# Designing a nanobody against a GNAT family acetyltransferase

The target is a GNAT family acetyltransferase from Eubacteriales, possibly a single domain of it. The site lies near its N-terminus and combines loops, strands and a short piece of helix.

Target sequence: MVEFSGLVKINFFKKEKFTGSCGGMCFKVESKDENSVLLATIWPGPYSSDHTPDEKKQYAEFAFSPEGLEEIQEWLEEQYQAQSALWKPVRIG

Starting nanobody: EVQLVESGGGLVQPGGSLRLSCAASGGALSSYPTGWFRQAPGKEREFVAAINSDYGFIAYADSVKGRFTISADNSKNTAYLQMNSLKPEDTAVYYCAKTKKWNEEDWGQGTLVTVSS

Modelled complex:
């Protein structure tokens, strides 16, 4: 379960990005369009966003507001559950 | 209930390293998410890093990503924040907290980190 609504408040995103992972699903939350949109990005780990091909990334946009931040948390949980096969580690061999 | 005690702060030169510890008592560390926050004088408290080992959850503020590493040792009931490549901007009192209620006014004393020449 991804629980970060108590870790950060909306003003955090005016100057910072929130980056993390949960069970093999990597994510980033950042402001976009001069703090008018929250952009959520998810991709399968273990590599950082910079080392992950764009075709593996999925995006969603939400309002830059406390309500939009709550919607991102819900969306991340939905994607974690709905696409669970994508988040499993890949074994070599 | 679970009690948390921070330690490991000190005075260090820019570019230096410190490791902060967050020792838990009265309950298992693994049962609760653990976060590190910091507050510089005259500034608001800000998020630094969080870990929940039950879900494999780790998160960082982007400004510390790649320099700080959060971890937990459940056998010692302790969480750690390894801080490398320290900058004067990292100077603050550092607090650890559990649960999503950690932004309430019951913070402990914290541990002071000063990065200065």
């Amino acid at each position: 379960m991804v629980e970060f609504s108590g870790l950060v408040k909306i003003n955090f995103f005016k100057k910072e990005k929130f980056t993390g992972s949960c069970g093999g699903m990597c994510f980033k939350v950042e402001s976009k369009d001069e703090n008018s949109v929250l952009l959520a990005t998810i991709w399968p780990g273990p590599y950082s966003s910079d080392h992950t091909p764009d075709e593996k990334k999925q995006y969603a946009e939400f309002a830059f507001s406390p309500e939009g931040l709550e919607e991102i948390q819900e969306w991340l949980e939905e994607q974690y559950q709905a696409q669970s096969a994508l988040w499993k580690p890949v074994r070599i061999g | 209930e679970v009690q948390l005690v921070e330690s490991g702060g000190g005075l260090v030169q820019p570019g230096g390293s410190l490791r902060l510890s967050c020792a838990a008592s009265g309950g298992a560390l693994s049962s609760y998410p653990t976060g590190w926050f910091r507050q510089a004088p005259g500034k608001e408290r800000e998020f630094v890093a969080a870990i929940n080992s039950d879900y494999g959850f780790i998160a960082y503020a982007d400004s510390v990503k790649g320099r700080f590493t959060i971890s937990a040792d459940n056998s010692k009931n302790t969480a750690y924040l390894q801080m490398n490549s320290l900058k004067p901007e990292d100077t603050a009192v550092y607090y650890c907290a559990k649960t999503k209620k950690w932004n309430e006014e019951d913070w402990g004393q914290g541990t002071l980190v000063t990065v200065s020449s």

All structures and binding outcomes here are computer predictions, not measurements. Numbering runs sequentially along each chain, without an antibody scheme. Residues belong to the nanobody unless assigned to the target, and each variant is built on and compared with the best design so far.

## p.Phe57Thr

Phe57 in CDR2 rests against target Leu7 and Phe27. Can a small, polar threonine stand in?

The modelled interface deteriorates sharply, leaving no reliable pose. Threonine probably cannot cover these hydrophobic residues as the ring does.

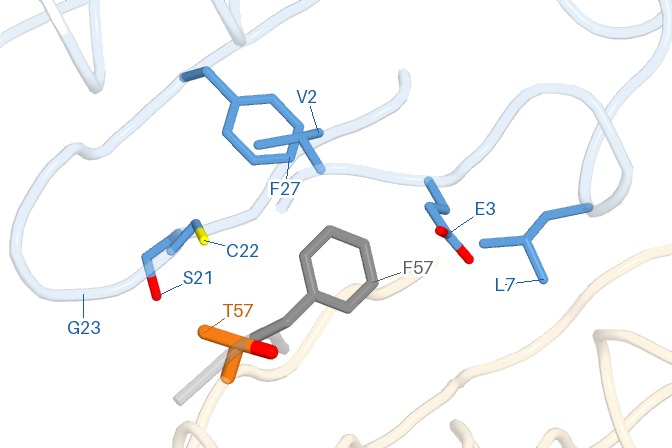
p.Phe57Thr on the earlier pose near target Leu7 and Phe27, with the old side chain gray, the new orange and the target blue. The close-ups each come from a single predicted structure, whose polar contacts are dashed; the text counts only contacts that most of the models share.

## p.Phe57Ser + p.Ala59Thr + p.Trp102Tyr

Besides Phe57, this changes Ala59, which touches target Phe18, and CDR3's Trp102, which meets target Gly6 and Leu7 and hydrogen-bonds to the Gly6 backbone. How do hydroxyl-bearing replacements fare?

The modelled interface deteriorates greatly, and placement becomes uncertain. Losing Phe57 could suffice, though the mutations are not separated.

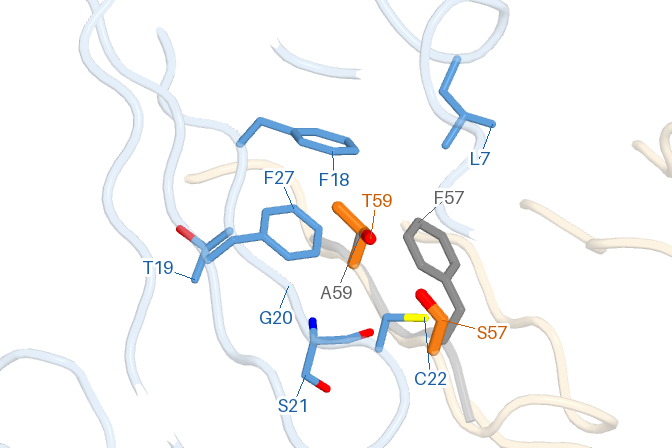
p.Phe57Ser + p.Ala59Thr on the earlier pose, near target Leu7, Phe18 and Phe27.

## p.Phe57Ile + p.Trp102Thr

Both aromatic residues touch target Leu7. Will branched side chains serve?

Again the modelled interface deteriorates steeply, without a dependable pose. Isoleucine is hydrophobic but may lack the shape needed; Thr102 could also contribute.

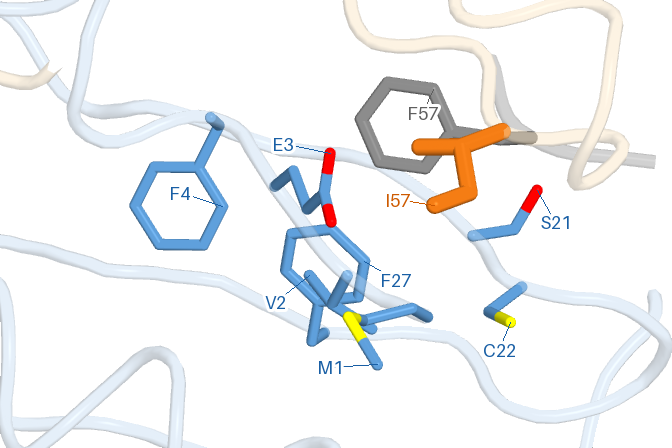
p.Phe57Ile near target Val2, Cys22 and Phe27.

## p.Ile58Glu + p.Trp102Ile

Ile58 in CDR2 pairs backbones with target Ser21, while Trp102 bonds to target Gly6. What do an acid and an aliphatic residue bring?

The modelled interface deteriorates, and no pose is convincing. Isoleucine cannot supply tryptophan's side-chain hydrogen bond, but either mutation may be responsible.

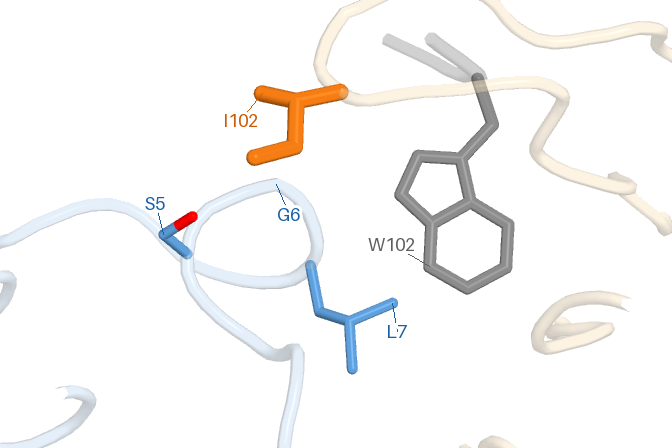
p.Trp102Ile on the earlier pose, beside target Ser5, Gly6 and Leu7.

## p.Ser53Glu + p.Thr99Val + p.Lys101Gly

Ser53 in CDR2 and Thr99 and Lys101 in CDR3 make no steady target contact. Does changing them matter?

It does: the modelled interface improves, and all three are kept. Val99 meets target Gly6 and Leu7, Trp102 reaches target Glu70, and Glu53 and Gly101 make no lasting contact. Trading a hydroxyl for a methyl plausibly suits the leucine, although Val99 is not tested alone.

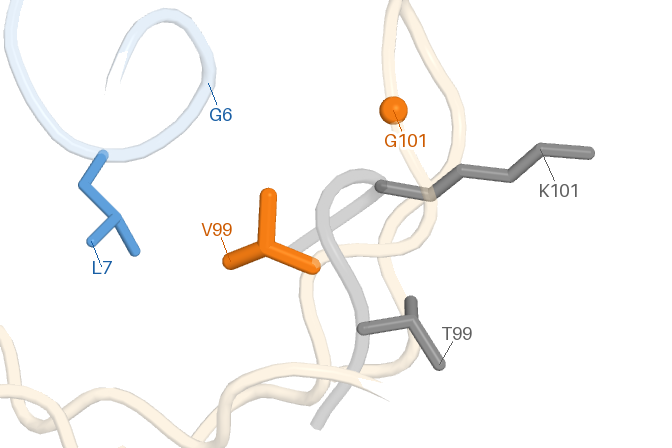
p.Thr99Val + p.Lys101Gly beside target Gly6 and Leu7.

## p.Tyr55Phe + p.Ala59Asn

Tyr55 in CDR2 lies against target Met1, and Ala59 against target Phe18. What if one loses a hydroxyl and the other gains an amide?

The modelled interface deteriorates badly, with no trustworthy pose. A larger, polar residue may fit poorly beside target Phe18, though Phe55's share is unknown.

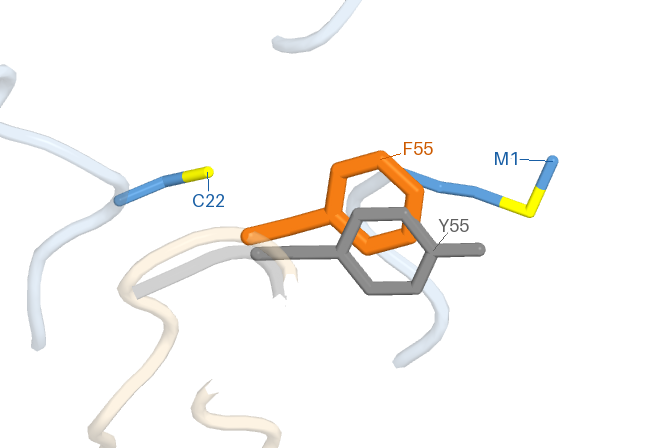
p.Tyr55Phe on the earlier pose, near target Met1 and Cys22.

## p.Tyr55Phe + p.Phe57Tyr + p.Ile58Thr

Tyr55 touches target Met1, Phe57 now covers target Val2, Leu7 and Phe27, and Ile58 bonds to target Ser21. Are modest substitutions tolerated together?

No: the modelled interface deteriorates markedly, and the pose is unresolved. A hydroxyl at 57 may disturb hydrophobic packing, but the cause is not isolated.

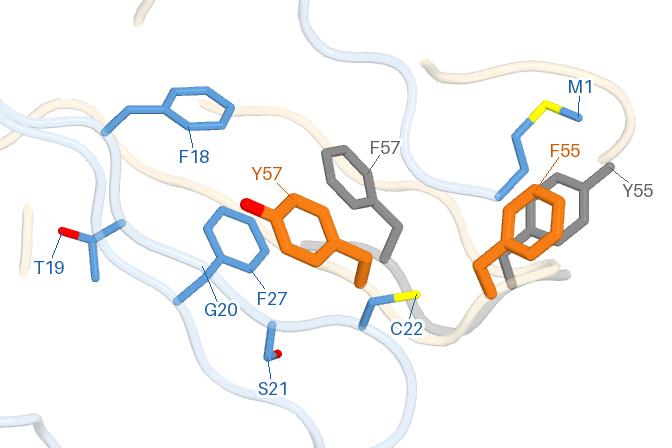
p.Phe57Tyr + p.Tyr55Phe on the earlier pose, near target Met1, Cys22 and Phe27.

## p.Phe57Ile + p.Ala59Val

Between them, Phe57 and Ala59 touch target Val2, Leu7, Phe18 and Phe27. Can their hydrophobic bulk be redistributed?

A large deterioration of the modelled interface follows, with no credible placement. Shape seems to matter as well as hydrophobicity, at one or both positions.

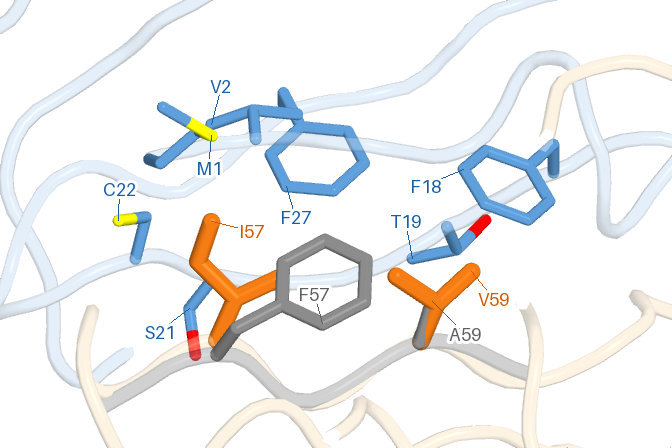
p.Phe57Ile + p.Ala59Val on the earlier pose, near target Val2, Phe18 and Phe27.

## p.Tyr55Lys + p.Trp102Pro

Tyr55 contacts target Met1, and Trp102 leans on target Glu70. What happens when both aromatic rings go?

The modelled interface improves, and both mutations carry forward. Lys55 only grazes target Cys22, while Pro102 settles against target Ser5. Proline may stiffen CDR3 helpfully, though the credit cannot be divided.

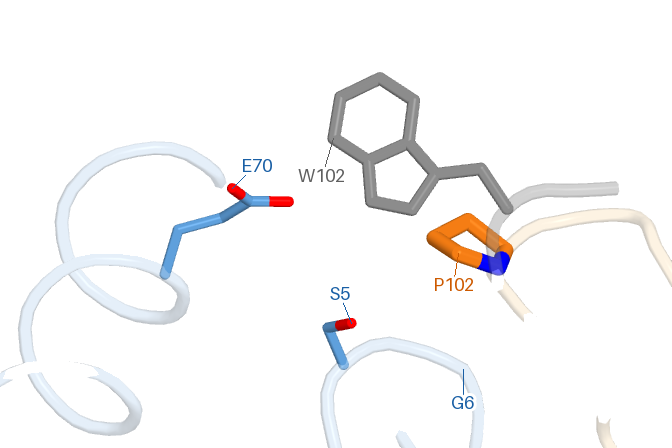
p.Trp102Pro with target Ser5, Gly6 and Glu70.

## p.Ala59Ile

Ala59 sets its methyl against target Phe18. Is there room for more?

Apparently not, as the modelled interface deteriorates severely. Ile59 meets target Gly20 and Phe27 instead; Phe47 loses target Phe18, Phe57 loses target Phe27, and Asp62 loses a hydrogen bond to target Thr19 and nears the like-charged target Glu16. The extra bulk probably displaces its neighbours.

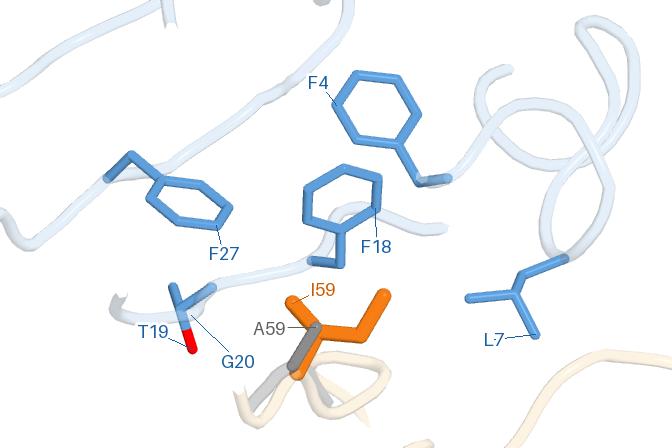
p.Ala59Ile among target Phe18, Gly20 and Phe27.

## p.Ile58Tyr + p.Glu105Asp

Ile58 holds target Ser21 through its backbone, and Glu105 in CDR3 just brushes target Gly6. Do their side chains count?

The modelled interface is essentially unchanged, and neither mutation is kept. Tyr58 preserves the backbone bond, which needs no particular side-chain group, and Asp105 has no steady contact.

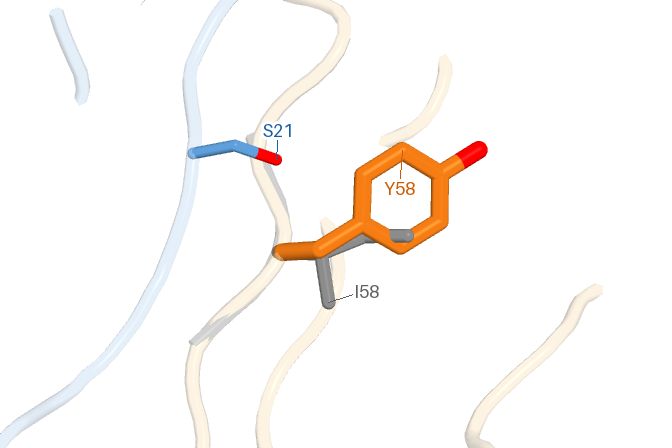
p.Ile58Tyr beside target Ser21.

## p.Pro33Leu

Pro33 in CDR1 scarcely reaches target Glu3. What does leucine do here?

With this mutation the modelled interface improves, so it stays. Leu33 contacts target Val2 and Leu7, probably extending the hydrophobic cluster around them.

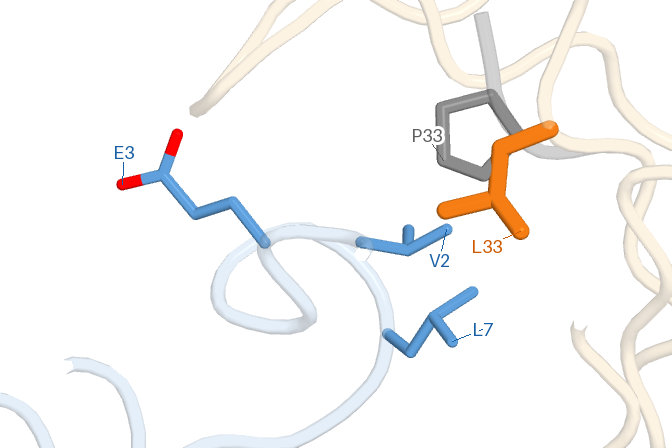
p.Pro33Leu near target Val2, Glu3 and Leu7.

## p.Phe57Tyr + p.Asn103Gly

Phe57 covers target Val2, Leu7 and Phe27, while Asn103 in CDR3 skims target Lys9. How do tyrosine and glycine compare?

The modelled interface deteriorates. Tyr57 hydrogen-bonds to the backbone of target Glu3 but leaves target Leu7; Gly103 has no steady contact, and Pro102 gains target Gly6. The new bond may not repay the lost packing, though glycine could also loosen CDR3.

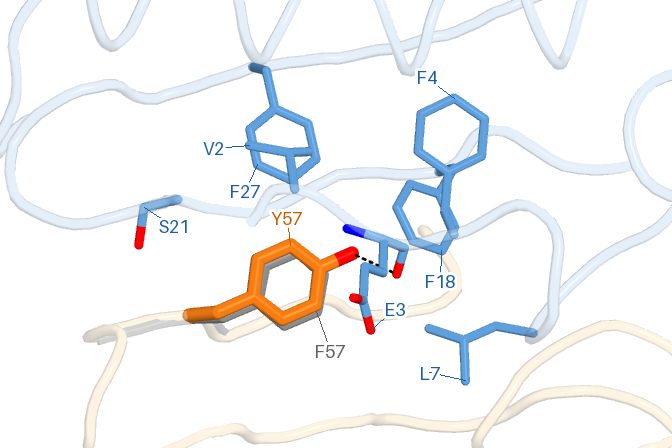
p.Phe57Tyr near target Val2, Glu3, Leu7 and Phe27.

## p.Ala50Trp

Ala50 in CDR2 touches target Leu7. Would a large ring cover it better?

The modelled interface deteriorates heavily. Trp50 reaches target Leu7 and Phe18, Phe57 gains target Met1 and Trp107 gains target Leu7, but Phe47 loses that leucine. Crowding probably rearranges a close fit.

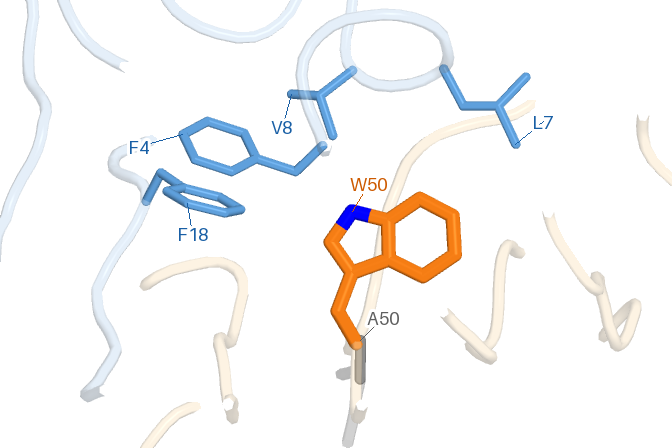
p.Ala50Trp among target Leu7, Val8 and Phe18.

## p.Thr34Ile + p.Glu104Asn

Neither Thr34 in CDR1 nor Glu104 in CDR3 steadily touches the target. Can replacing them have an effect?

Yes, the modelled interface improves, and both are retained. Neither new residue makes steady contact, but Pro102 gains a backbone hydrogen bond to target Lys9. The effect may be indirect, through loop conformation.

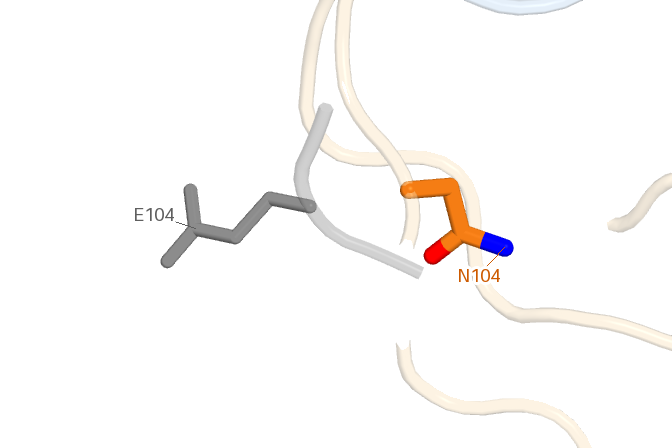
p.Glu104Asn, with no target residue near enough to draw.

## p.Ala50Arg + p.Val99Ala

Ala50 and Val99 both touch target Leu7, and Val99 also meets target Gly6. What if one grows and the other shrinks?

The modelled interface deteriorates drastically, and no clear pose emerges. Arginine likely brings bulk and charge into a tight hydrophobic space, while alanine may leave a gap.

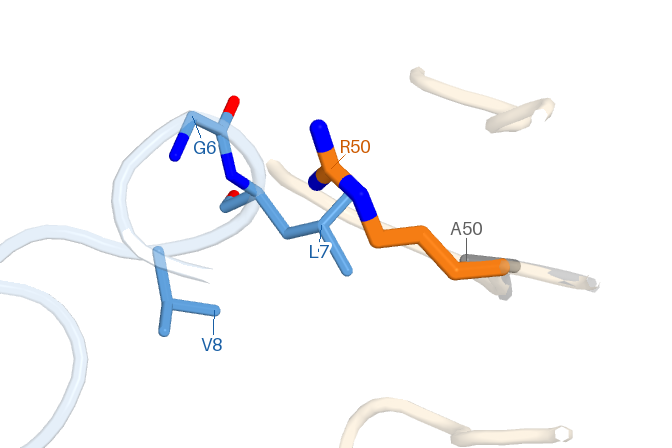
p.Ala50Arg on the earlier pose, near target Gly6, Leu7 and Val8.

## p.Leu33Thr + p.Gly35Glu

Leu33 rests on target Val2 and Leu7; nearby Gly35 has no steady contact. How does a more polar CDR1 fare?

Here the modelled interface deteriorates strongly. Thr33 keeps only target Val2, Glu35 presses on target Leu7, and Phe37 loses that leucine. An acid replacing hydrophobic contacts is a plausible cause.

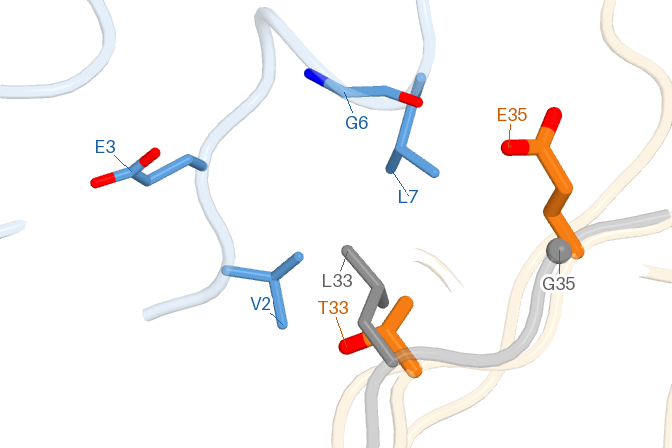
p.Leu33Thr + p.Gly35Glu near target Val2 and Leu7.

## What this target wants from a binder

The best design carries p.Pro33Leu + p.Thr34Ile + p.Ser53Glu + p.Tyr55Lys + p.Thr99Val + p.Lys101Gly + p.Trp102Pro + p.Glu104Asn. Its modelled interface is confidently placed and greatly improved over the start.

Final sequence: EVQLVESGGGLVQPGGSLRLSCAASGGALSSYLIGWFRQAPGKEREFVAAINEDKGFIAYADSVKGRFTISADNSKNTAYLQMNSLKPEDTAVYYCAKVKGPNNEDWGQGTLVTVSS

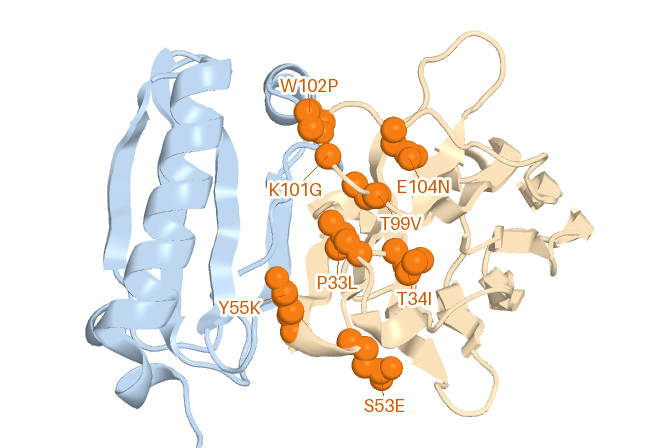
The final complex, with the target pale blue, the nanobody pale orange and changed side chains as orange spheres.

The predictions favor a hydrophobic enclosure for target Leu7, built from Leu33, Ala50, Phe57, Val99 and the framework residues Phe37 and Phe47. Phe47 also covers target Val8, Phe12 and Phe18. Position 57 does best as phenylalanine, and positions 50 and 59 as small alanines.

Alongside, the backbones of Gly56, Ile58, Tyr60 and Asp62 pair with target Gly23, Ser21, Thr19 and Lys17, respectively. Ser63 hydrogen-bonds to target Glu16, and the Pro102 backbone to target Lys9. Position 58 appears to accept tyrosine, and neither 55 nor 102 needs an aromatic ring.

The predictions disfavor replacing Phe57, enlarging Ala50 or Ala59, and placing charged or polar side chains against target Leu7, although that last lesson rests largely on combined mutations.